Designing a Minibinder for a YqcC Family Protein

Our target is a YqcC family protein from Motilimonas, or possibly one domain of it.

Target sequence: MSQALSLLTLLAQLKQSMQQAQLWQADIPSDEALSSQAPFCVDTLTFAQWLQFVFHPKLSLMAEQQMPLPSKIEVLPMAEEAFKAEAKPTADVIRIIAKIDTLLTQGAQS

Starting binder, 70 residues: MSPLEEAVETFRFLAYNFGDGDPERLEEYLREVRDYLLFERRGRSYEYRGNRRLARWFRAFFEREERRRR

Here is the predicted structure of the unmutated complex.
């Protein structure tokens, strides 16, 4: 299975796990919030919103368009820290993020 | 490369790949977070005026890199 196809599978699982945890929202943040100039929209978005509206769509597009995928991605430490205060169950979301990190890091080693 | 330098590079790479922010502002955020953690590690005070969530996220990368030390 190609790295791109594997990534798309994991991204679908990321969305599903976020939906099951009620972290995948129906409302779209304002254009202003999405246009934040701070890293990760840290001043305007929650981490879950960043995953749903920035991370997931950008990786999906890269994989679908066969663009070079990011190498040496490590989102897991940020996700673990960001979800410490989250009352909703995040274990499955974090597990899928770890798999994405592994997939992209292994591809970078070639 | 030191754990701090590795954490900066990982954070920069993520922010550049997934952000539409001004690169100059991104580097300013990274410099402030790096300097804060550098002084804190040395037991020195630093008046950090940046986003506290960002600093906590960056610290998570730094601690991860420290755990990887050989």
């Amino acid at each position: 299975m190609s790295q791109a196809l594997s990534l798309l599978t994991l991204l679908a699982q990321l969305k599903q796990s976020m939906q099951q945890a009620q972290l995948w929202q129906a409302d779209i943040p304002s254009d202003e919030a999405l246009s934040s100039q701070a890293p990760f929209c840290v001043d305007t978005l929650t981490f879950a919103q960043w995953l749903q509206f920035v991370f997931h769509p950008k990786l999906s597009l890269m994989a679908e368009q066969q663009m070079p995928l990011p190498s040496k991605i490590e989102v897991l430490p940020m996700a673990e820290e960001a979800f410490k205060a989250e009352a909703k169950p995040t274990a499955d979301v974090i597990r899928i993020i770890a798999k994405i990190d592994t997939l992209l890091t292994q591809g970078a080693q070639s | 490369m030191s754990p701090l330098e590795e954490a900066v590079e990982t954070f920069r790479f993520l922010a550049y790949n997934f952000g539409d922010g001004d690169p100059e502002r991104l580097e300013e955020y990274l410099r402030e977070v790096r300097d804060y953690l550098l002084f804190e590690r040395r037991g020195r005070s630093y008046e950090y005026r940046g986003n506290r969530r960002l600093a906590r996220w960056f610290r998570a990368f730094f601690e991860r890199e420290e755990r990887r030390r050989r």

The site combines an exposed target loop around Pro39, Phe40 and Val42, a helical surface bearing Trp50, Phe55, Lys58 and Leu59, and a stretch from Pro70 to Glu81 that ends in acidic and nonpolar side chains. The binder meets it with three helices and their connecting loops.

All structures and outcomes here come from computation, and none from experiment. Substitutions are always in the binder, and each variant is compared with its parent, the leading design at that point.

Q: What verdict would you give R25E+Y29Q for binding the target?

A: Neutral; predicted binding is flat, and the parent stays. In the binder's second helix, position 25 only grazes target Gln37 with either charge. Tyr29 lies against target Ala38 and Pro39, while glutamine reaches just the proline. This edge seems to tolerate a slimmer side chain.

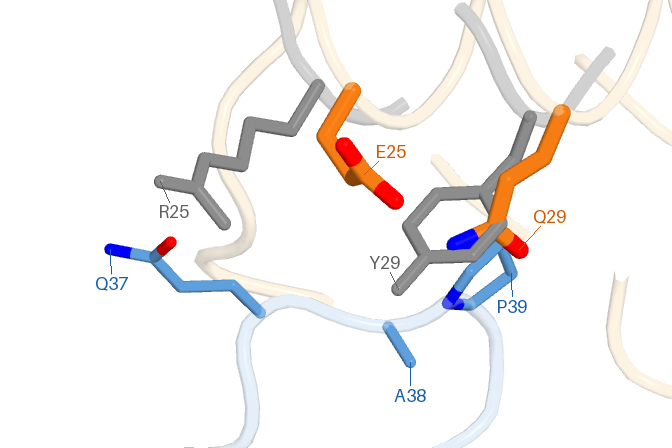
R25E and Y29Q beside target Gln37, Ala38 and Pro39, with old side chains in gray, new ones in orange and target residues in blue. Throughout, dashed lines are the polar contacts of just the one model drawn; only those that persist from model to model count as bonds in the text.

Q: Could you say whether F39H+R59K is a favourable change?

A: It is predicted to be neither favourable nor harmful, so we keep the parent. Binder positions 39 and 59, in the second and third helices, make no lasting contact with the target before or after.

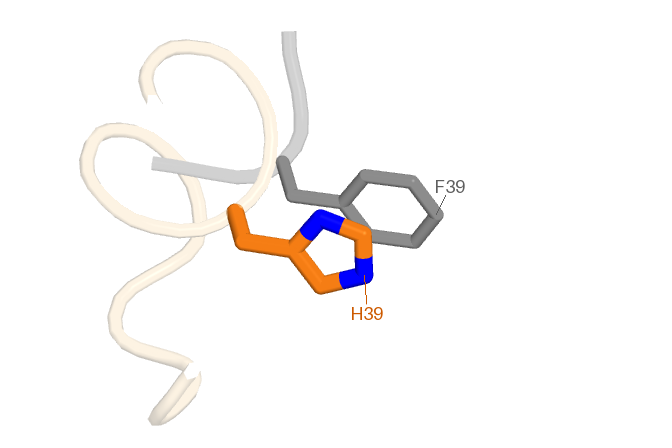
F39H, with no target residue near enough to draw.

Q: Is binding better after F13R+N51P+W57I, or not?

A: It is predicted to be far worse, and the variant is dropped. In the parent, first-helix Phe13 rests on target Pro70, Ser71 and Ile73, loop residue Asn51 touches target Val42, and third-helix Trp57 spans a broad patch including target Phe40, Phe47 and Met78. The variant cannot be placed reliably, so we cannot tell which change matters.

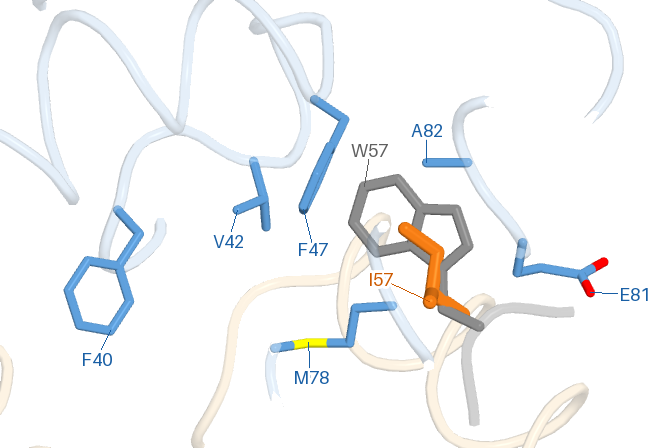
W57I among target Phe40, Val42, Phe47, Met78, Glu81 and Ala82.

Q: Is the N17E+D20N variant predicted to be the better binder?

A: Yes, and it becomes the parent. Asn17, ending the binder's first helix, hardly reaches target Lys58 and Pro70. Glutamate forms a salt bridge with the lysine, adds a hydrogen bond to it from its own backbone, and leans on the proline. In the following loop, Asp20 had no settled partner, whereas asparagine, which can donate hydrogen bonds, engages the backbone of target Leu34 and Ser36. Either gain could offset the lost bond between binder Asp22 and target Gln37.

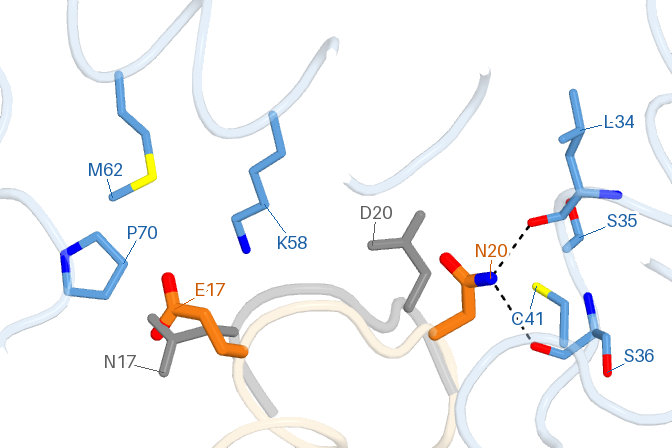
N17E and D20N with target Leu34, Ser35, Ser36, Lys58 and Pro70.

Q: How would you characterise the impact of T10V+F18M on the bound state?

A: The modelled complex is strongly destabilised, and the parent stands. Binder Phe18, just past the first helix, nestles among target Trp50, Val54, Phe55, Lys58, Leu59 and Ile73. Methionine loses the valine and isoleucine, and the neighbouring Glu17 loses its bonds to target Lys58. Binder Val10 keeps threonine's contact with target Glu74 and adds Ile73. Losing the rigid aromatic ring is the likelier cause.

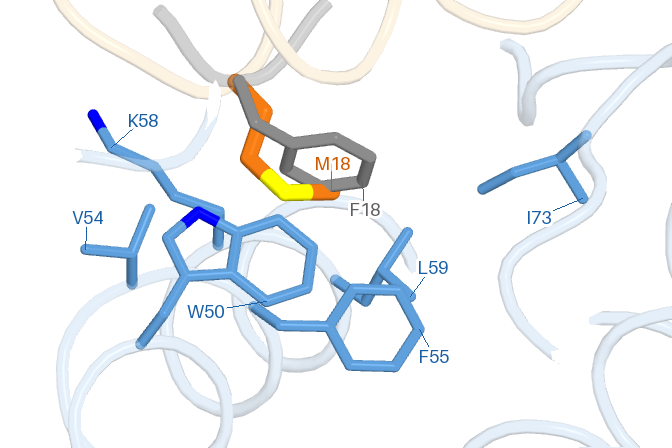
F18M with target Trp50, Val54, Phe55, Lys58, Leu59 and Ile73.

Q: What is your verdict on F11D+F18L+R53I?

A: Very unfavourable; predicted binding falls steeply, no dependable arrangement emerges, and we discard it. Binder Phe11, which covered target Phe40 from the first helix, becomes charged, and Phe18 again loses its ring. Third-helix Arg53 hydrogen-bonded to the backbone of target Val42 and Leu45, which an isoleucine side chain cannot do. Any of these could be costly.

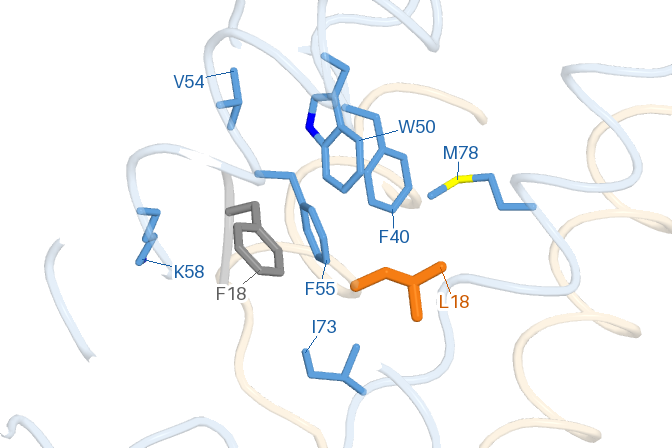
F18L, overlaid on the parent's pose, near target Trp50, Val54, Phe55, Lys58 and Ile73.

Q: Would you call W57I+R64Y a favourable change?

A: Yes, the prediction is favourable, and both substitutions are carried forward. In the third helix, Ile57 retains target Phe40 and Met78 but gives up the rest of tryptophan's patch. Tyr64 trades arginine's salt bridge with target Glu74 for a ring lying against Glu74 and Pro77. Meanwhile binder Thr10 gains a hydrogen bond to target Glu74, and binder Phe11 and Ala15 reach target Pro39. Perhaps less bulk lets the first helix settle closer, though we cannot divide the credit.

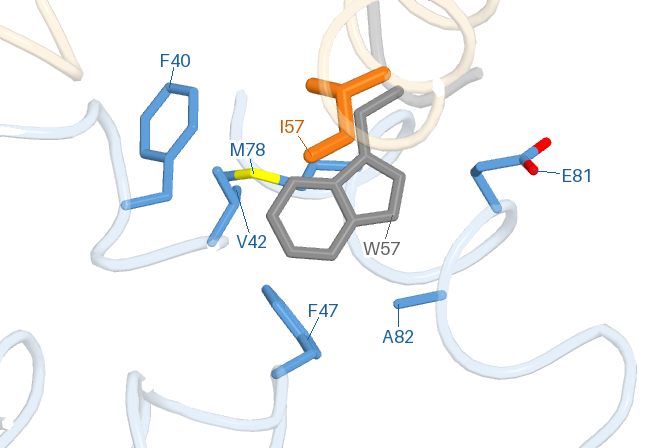
W57I with target Phe40, Val42, Phe47, Met78, Glu81 and Ala82.

Q: Is binding better after F13R+N51P?

A: No, the prediction is much worse, with no trustworthy placement, and the parent remains. Binder Phe13 was resting on target Pro70 and Ile73, while Asn51 only brushed target Val42. Proline might distort the loop leading into the third helix, but this pair has now failed together twice without being separated.

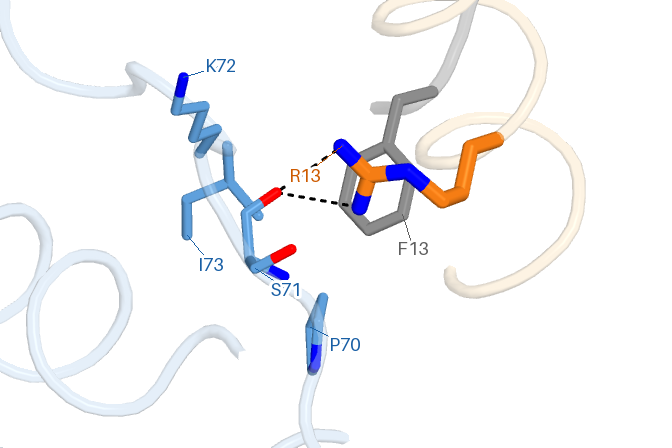
F13R near target Pro70, Ser71, Lys72 and Ile73.

Q: Is E17S+N51M predicted to be the better binder?

A: No, it is predicted to be far worse and is set aside. Binder Ser17 preserves the backbone hydrogen bond to target Lys58 but has no charge for the salt bridge. Met51 gives up asparagine's faint touch on target Val42, and binder Ala15 leaves target Pro39. The missing charge pair is the clearest suspect, although the loop change may contribute.

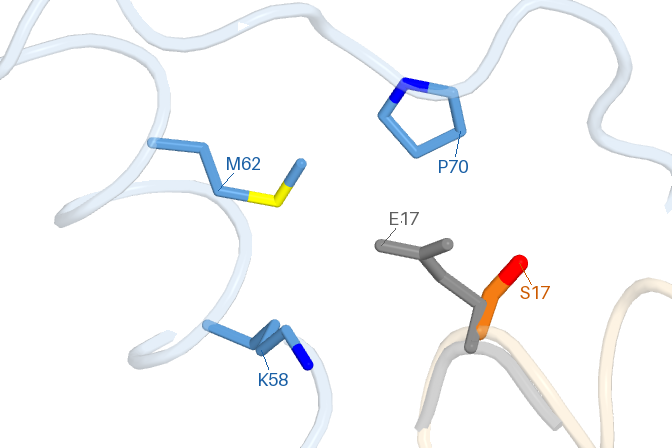
E17S beside target Lys58, Met62 and Pro70.

Q: What does F13R+F39A+F62R do to the bound state?

A: It is predicted to be severely destabilised, with no credible pose, so we keep the parent. Of the three binder phenylalanines, only Phe13 was in regular contact with the target, at Pro70 and Ile73. Phe62, in the third helix, may help hold the binder's own fold together, but the contacts cannot settle this.

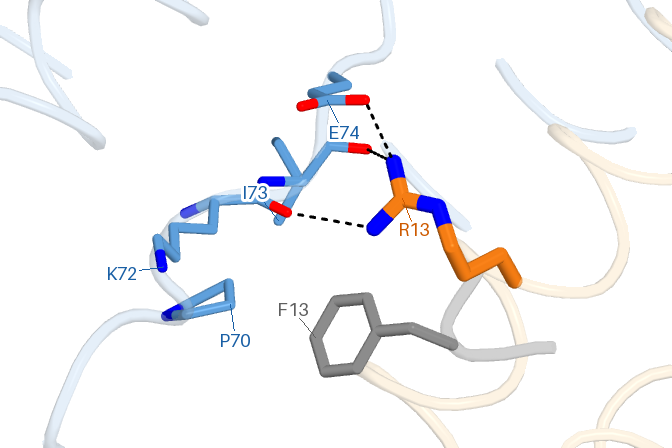
F13R with target Pro70, Lys72, Ile73 and Glu74.

Q: What verdict would you give L54I+A60F?

A: Unfavourable; expected binding drops sharply, the pose is uncertain, and neither substitution is kept. In the third helix, Leu54 fits against target Pro39, Phe40 and Val42, and Ala60 sits close to target Pro77 and Glu81. Isoleucine branches nearer the backbone and phenylalanine is much larger than alanine, so either might spoil a snug fit.

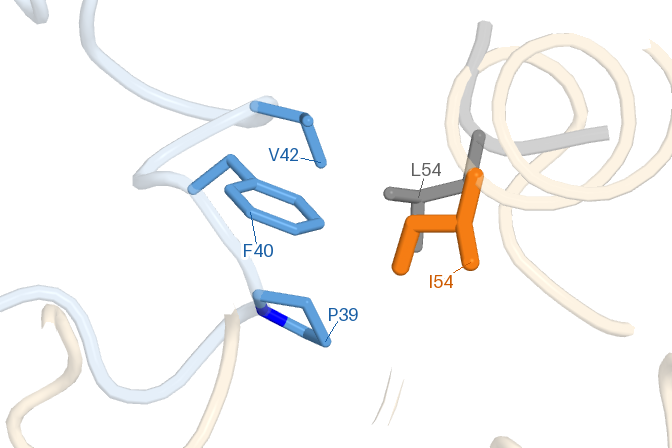
L54I beside target Pro39, Phe40 and Val42.

Q: Could you say whether F13L+R53T is favourable?

A: No, it is predicted to be highly unfavourable, and the parent holds. The variant finds no convincing position. Leucine shrinks the binder side chain facing target Pro70 and Ile73, and threonine is probably too short to replace Arg53's bonds to the backbone of target Val42 and Leu45.

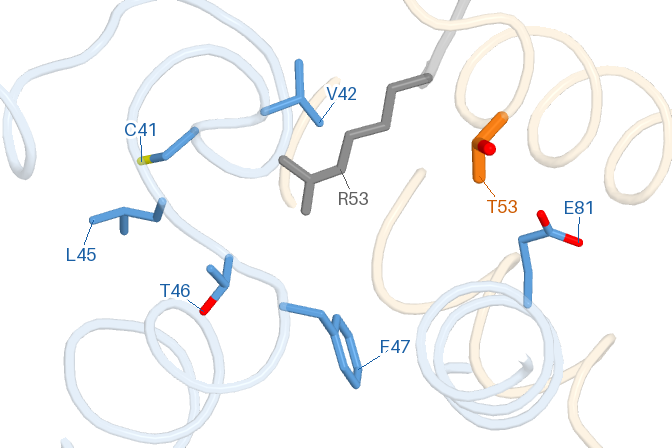
R53T, overlaid on the parent's pose, near target Cys41, Val42, Leu45 and Phe47.

Q: Is binding better after A15I+E17L, or not?

A: It is computed to be far worse, and the variant is dropped. Binder Ile15 adds target Phe40 to alanine's contact with Pro39. Leu17 touches target Met62 and Pro70 but abandons both bonds to Lys58. Binder Thr10, Phe11 and Leu14 also lose contacts, hinting that the first helix shifts. The added nonpolar surface apparently cannot make up for these losses.

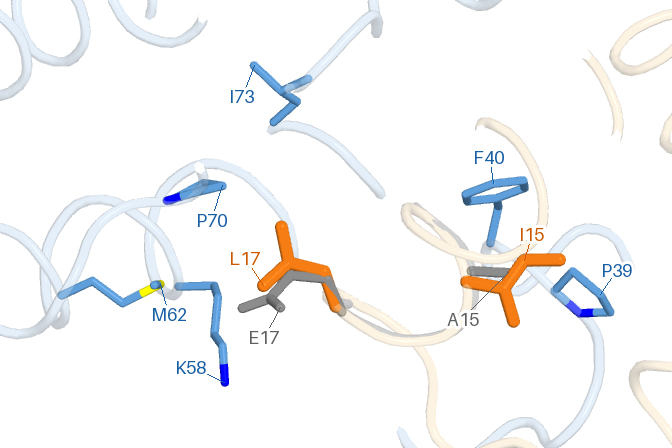
A15I and E17L with target Pro39, Phe40, Lys58, Met62 and Pro70.

Q: Is R53Y+E65D predicted to be the better binder?

A: No, far worse, so the parent stays. Binder Tyr53 touches target Val42 and Ala82 but lacks arginine's backbone hydrogen bonds, and binder Leu54 and Ile57 both come away from target Phe40. Binder Asp65, like the glutamate before it, leaves a negative charge near target Glu74. This suggests that Arg53 helps seat the third helix.

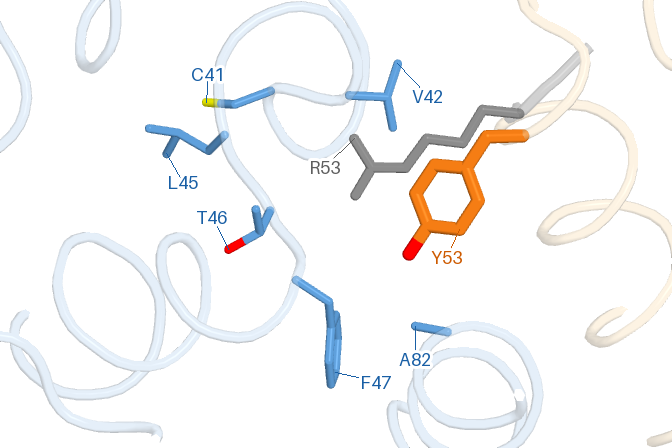
R53Y with target Val42, Leu45, Phe47 and Ala82.

Q: How would you characterise the impact of N20D+Y29R on the bound state?

A: It is greatly destabilised in the prediction, with no reliable pose, and the variant is discarded. Aspartate cannot donate binder Asn20's hydrogen bonds to target Leu34 and Ser36, and arginine replaces the ring lying over target Ala38 and Pro39. Yet the starting design managed with Asp20, and Gln29 was tolerated, so the contacts leave the size of this drop unexplained.

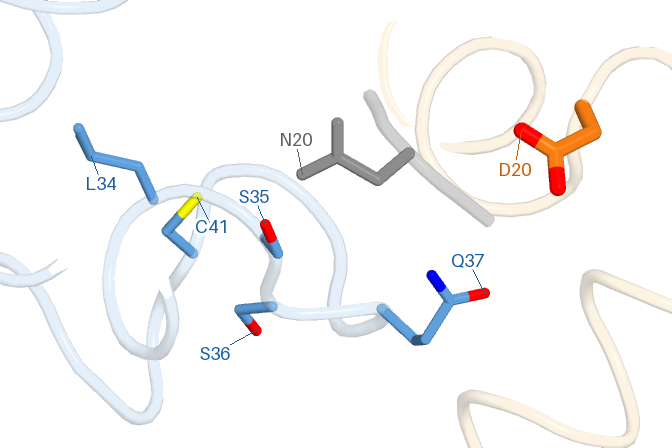
N20D, overlaid on the parent's pose, near target Leu34, Ser35, Ser36 and Gln37.

Q: What is your verdict on F13R+G21V+D22P?

A: Favourable; predicted binding goes up, and this is our new parent. Binder Arg13 leaves target Pro70 and Ile73 to lie along Lys72 and hydrogen-bond to its backbone. In the loop, Gly21 and Asp22 scarcely met target Gln37. Now Val21 covers target Ala38 and Pro39, and Pro22 rests against Gln37, although binder Asn20 loses target Ser35 and Ser36. A stiffer, more nonpolar loop may suit this surface. Arg13 is evidently acceptable here, so its earlier failures may reflect the accompanying substitutions.

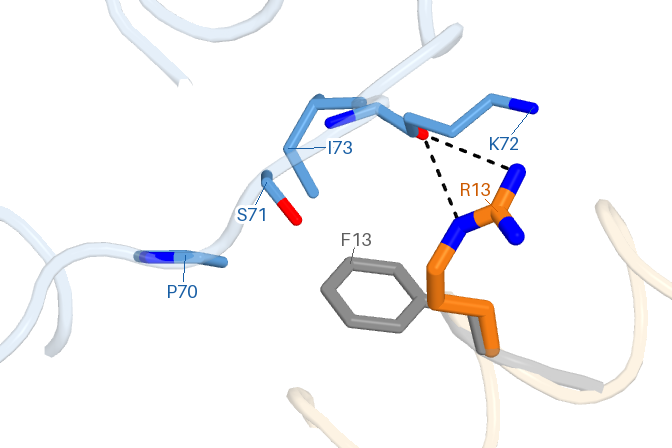
F13R beside target Pro70, Ser71, Lys72 and Ile73.

Q: Would you call E17R+R25G a favourable change?

A: No, it is predicted to be very unfavourable, cannot be positioned with confidence, and is dropped. Reversing the charge at binder position 17 would turn attraction to target Lys58 into repulsion. Glycine also removes the hydrogen bond that binder Arg25 now makes to target Gln37, and may loosen the second helix.

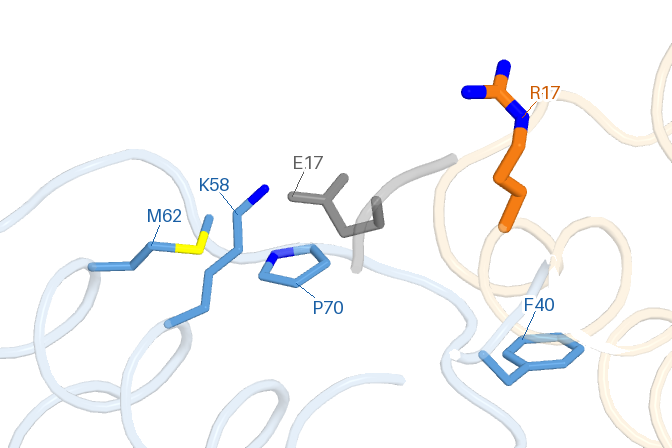
E17R, overlaid on the parent's pose, near target Phe40, Lys58, Met62 and Pro70.

Q: Is binding better after R25T+R56L?

A: No, it is predicted to be about the same, and the parent remains. Binder Thr25 loses the hydrogen bond to target Gln37. Third-helix Leu56 still touches target Glu81, but without arginine's salt bridge. Both polar links appear dispensable, perhaps because water competes for them.

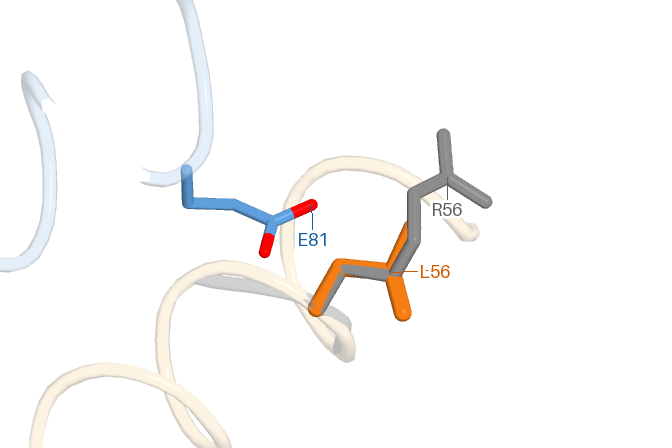
R56L beside target Glu81.

Q: Is F39A+R59K predicted to be the better binder?

A: Yes, and both substitutions are kept. Binder position 39 remains away from the target. Binder Arg59 had been near the similarly charged target Lys84, whereas Lys59 stays clear, and binder Asn51 regains firm contact with target Val42. Eased repulsion may help, but R59K was neutral alongside F39H in an earlier parent, so the contacts explain the gain only in part.

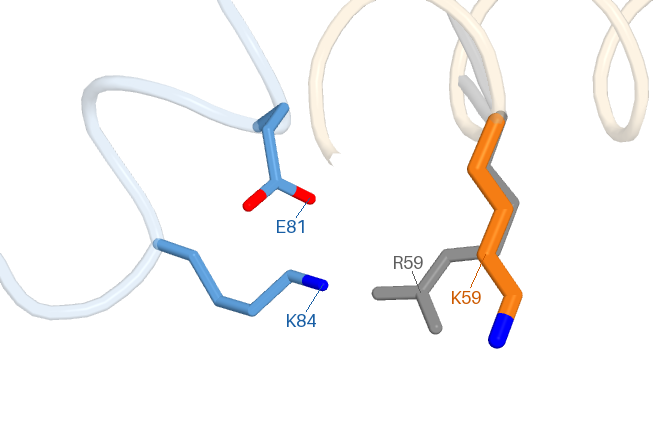
R59K near target Glu81 and Lys84.

This variant is the best overall, predicted to bind far better than the start, with a confidently modelled interface. It carries F13R+N17E+D20N+G21V+D22P+F39A+W57I+R59K+R64Y.

Final binder: MSPLEEAVETFRRLAYEFGNVPPERLEEYLREVRDYLLAERRGRSYEYRGNRRLARIFKAFFEYEERRRR

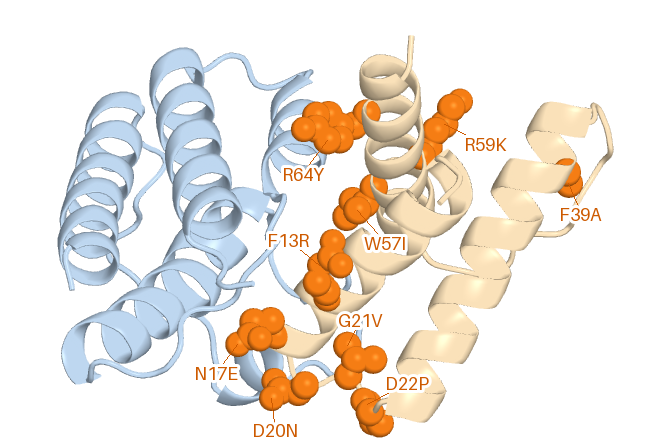
The whole final complex, with the target in pale blue, the binder in pale orange and side chains that differ from the start as orange spheres.

So what does this target want? Every variant changed several residues, so single positions remain inferences. The predictions favour nonpolar cover for the target's Pro39 and Phe40 loop, supplied by binder Phe11, Leu14, Ala15, Val21, Leu54 and Ile57, and an aromatic ring at binder position 18 against target Trp50, Phe55 and Leu59. Along target Glu74, Pro77 and Met78, they favour a small binder Ala60 followed by the rings of Phe61 and Tyr64.

The favoured polar anchors are binder Glu17, paired with target Lys58, and binder Arg53, reaching the backbone of target Val42 and Leu45. Binder Arg13 can add a bond to the backbone of target Lys72, while positions 25 and 56 look more forgiving. The predictions argue against removing or reversing the charge at binder position 17, replacing Phe18 or Arg53, and, more tentatively, introducing Pro51, Arg62, Ile54 or Phe60.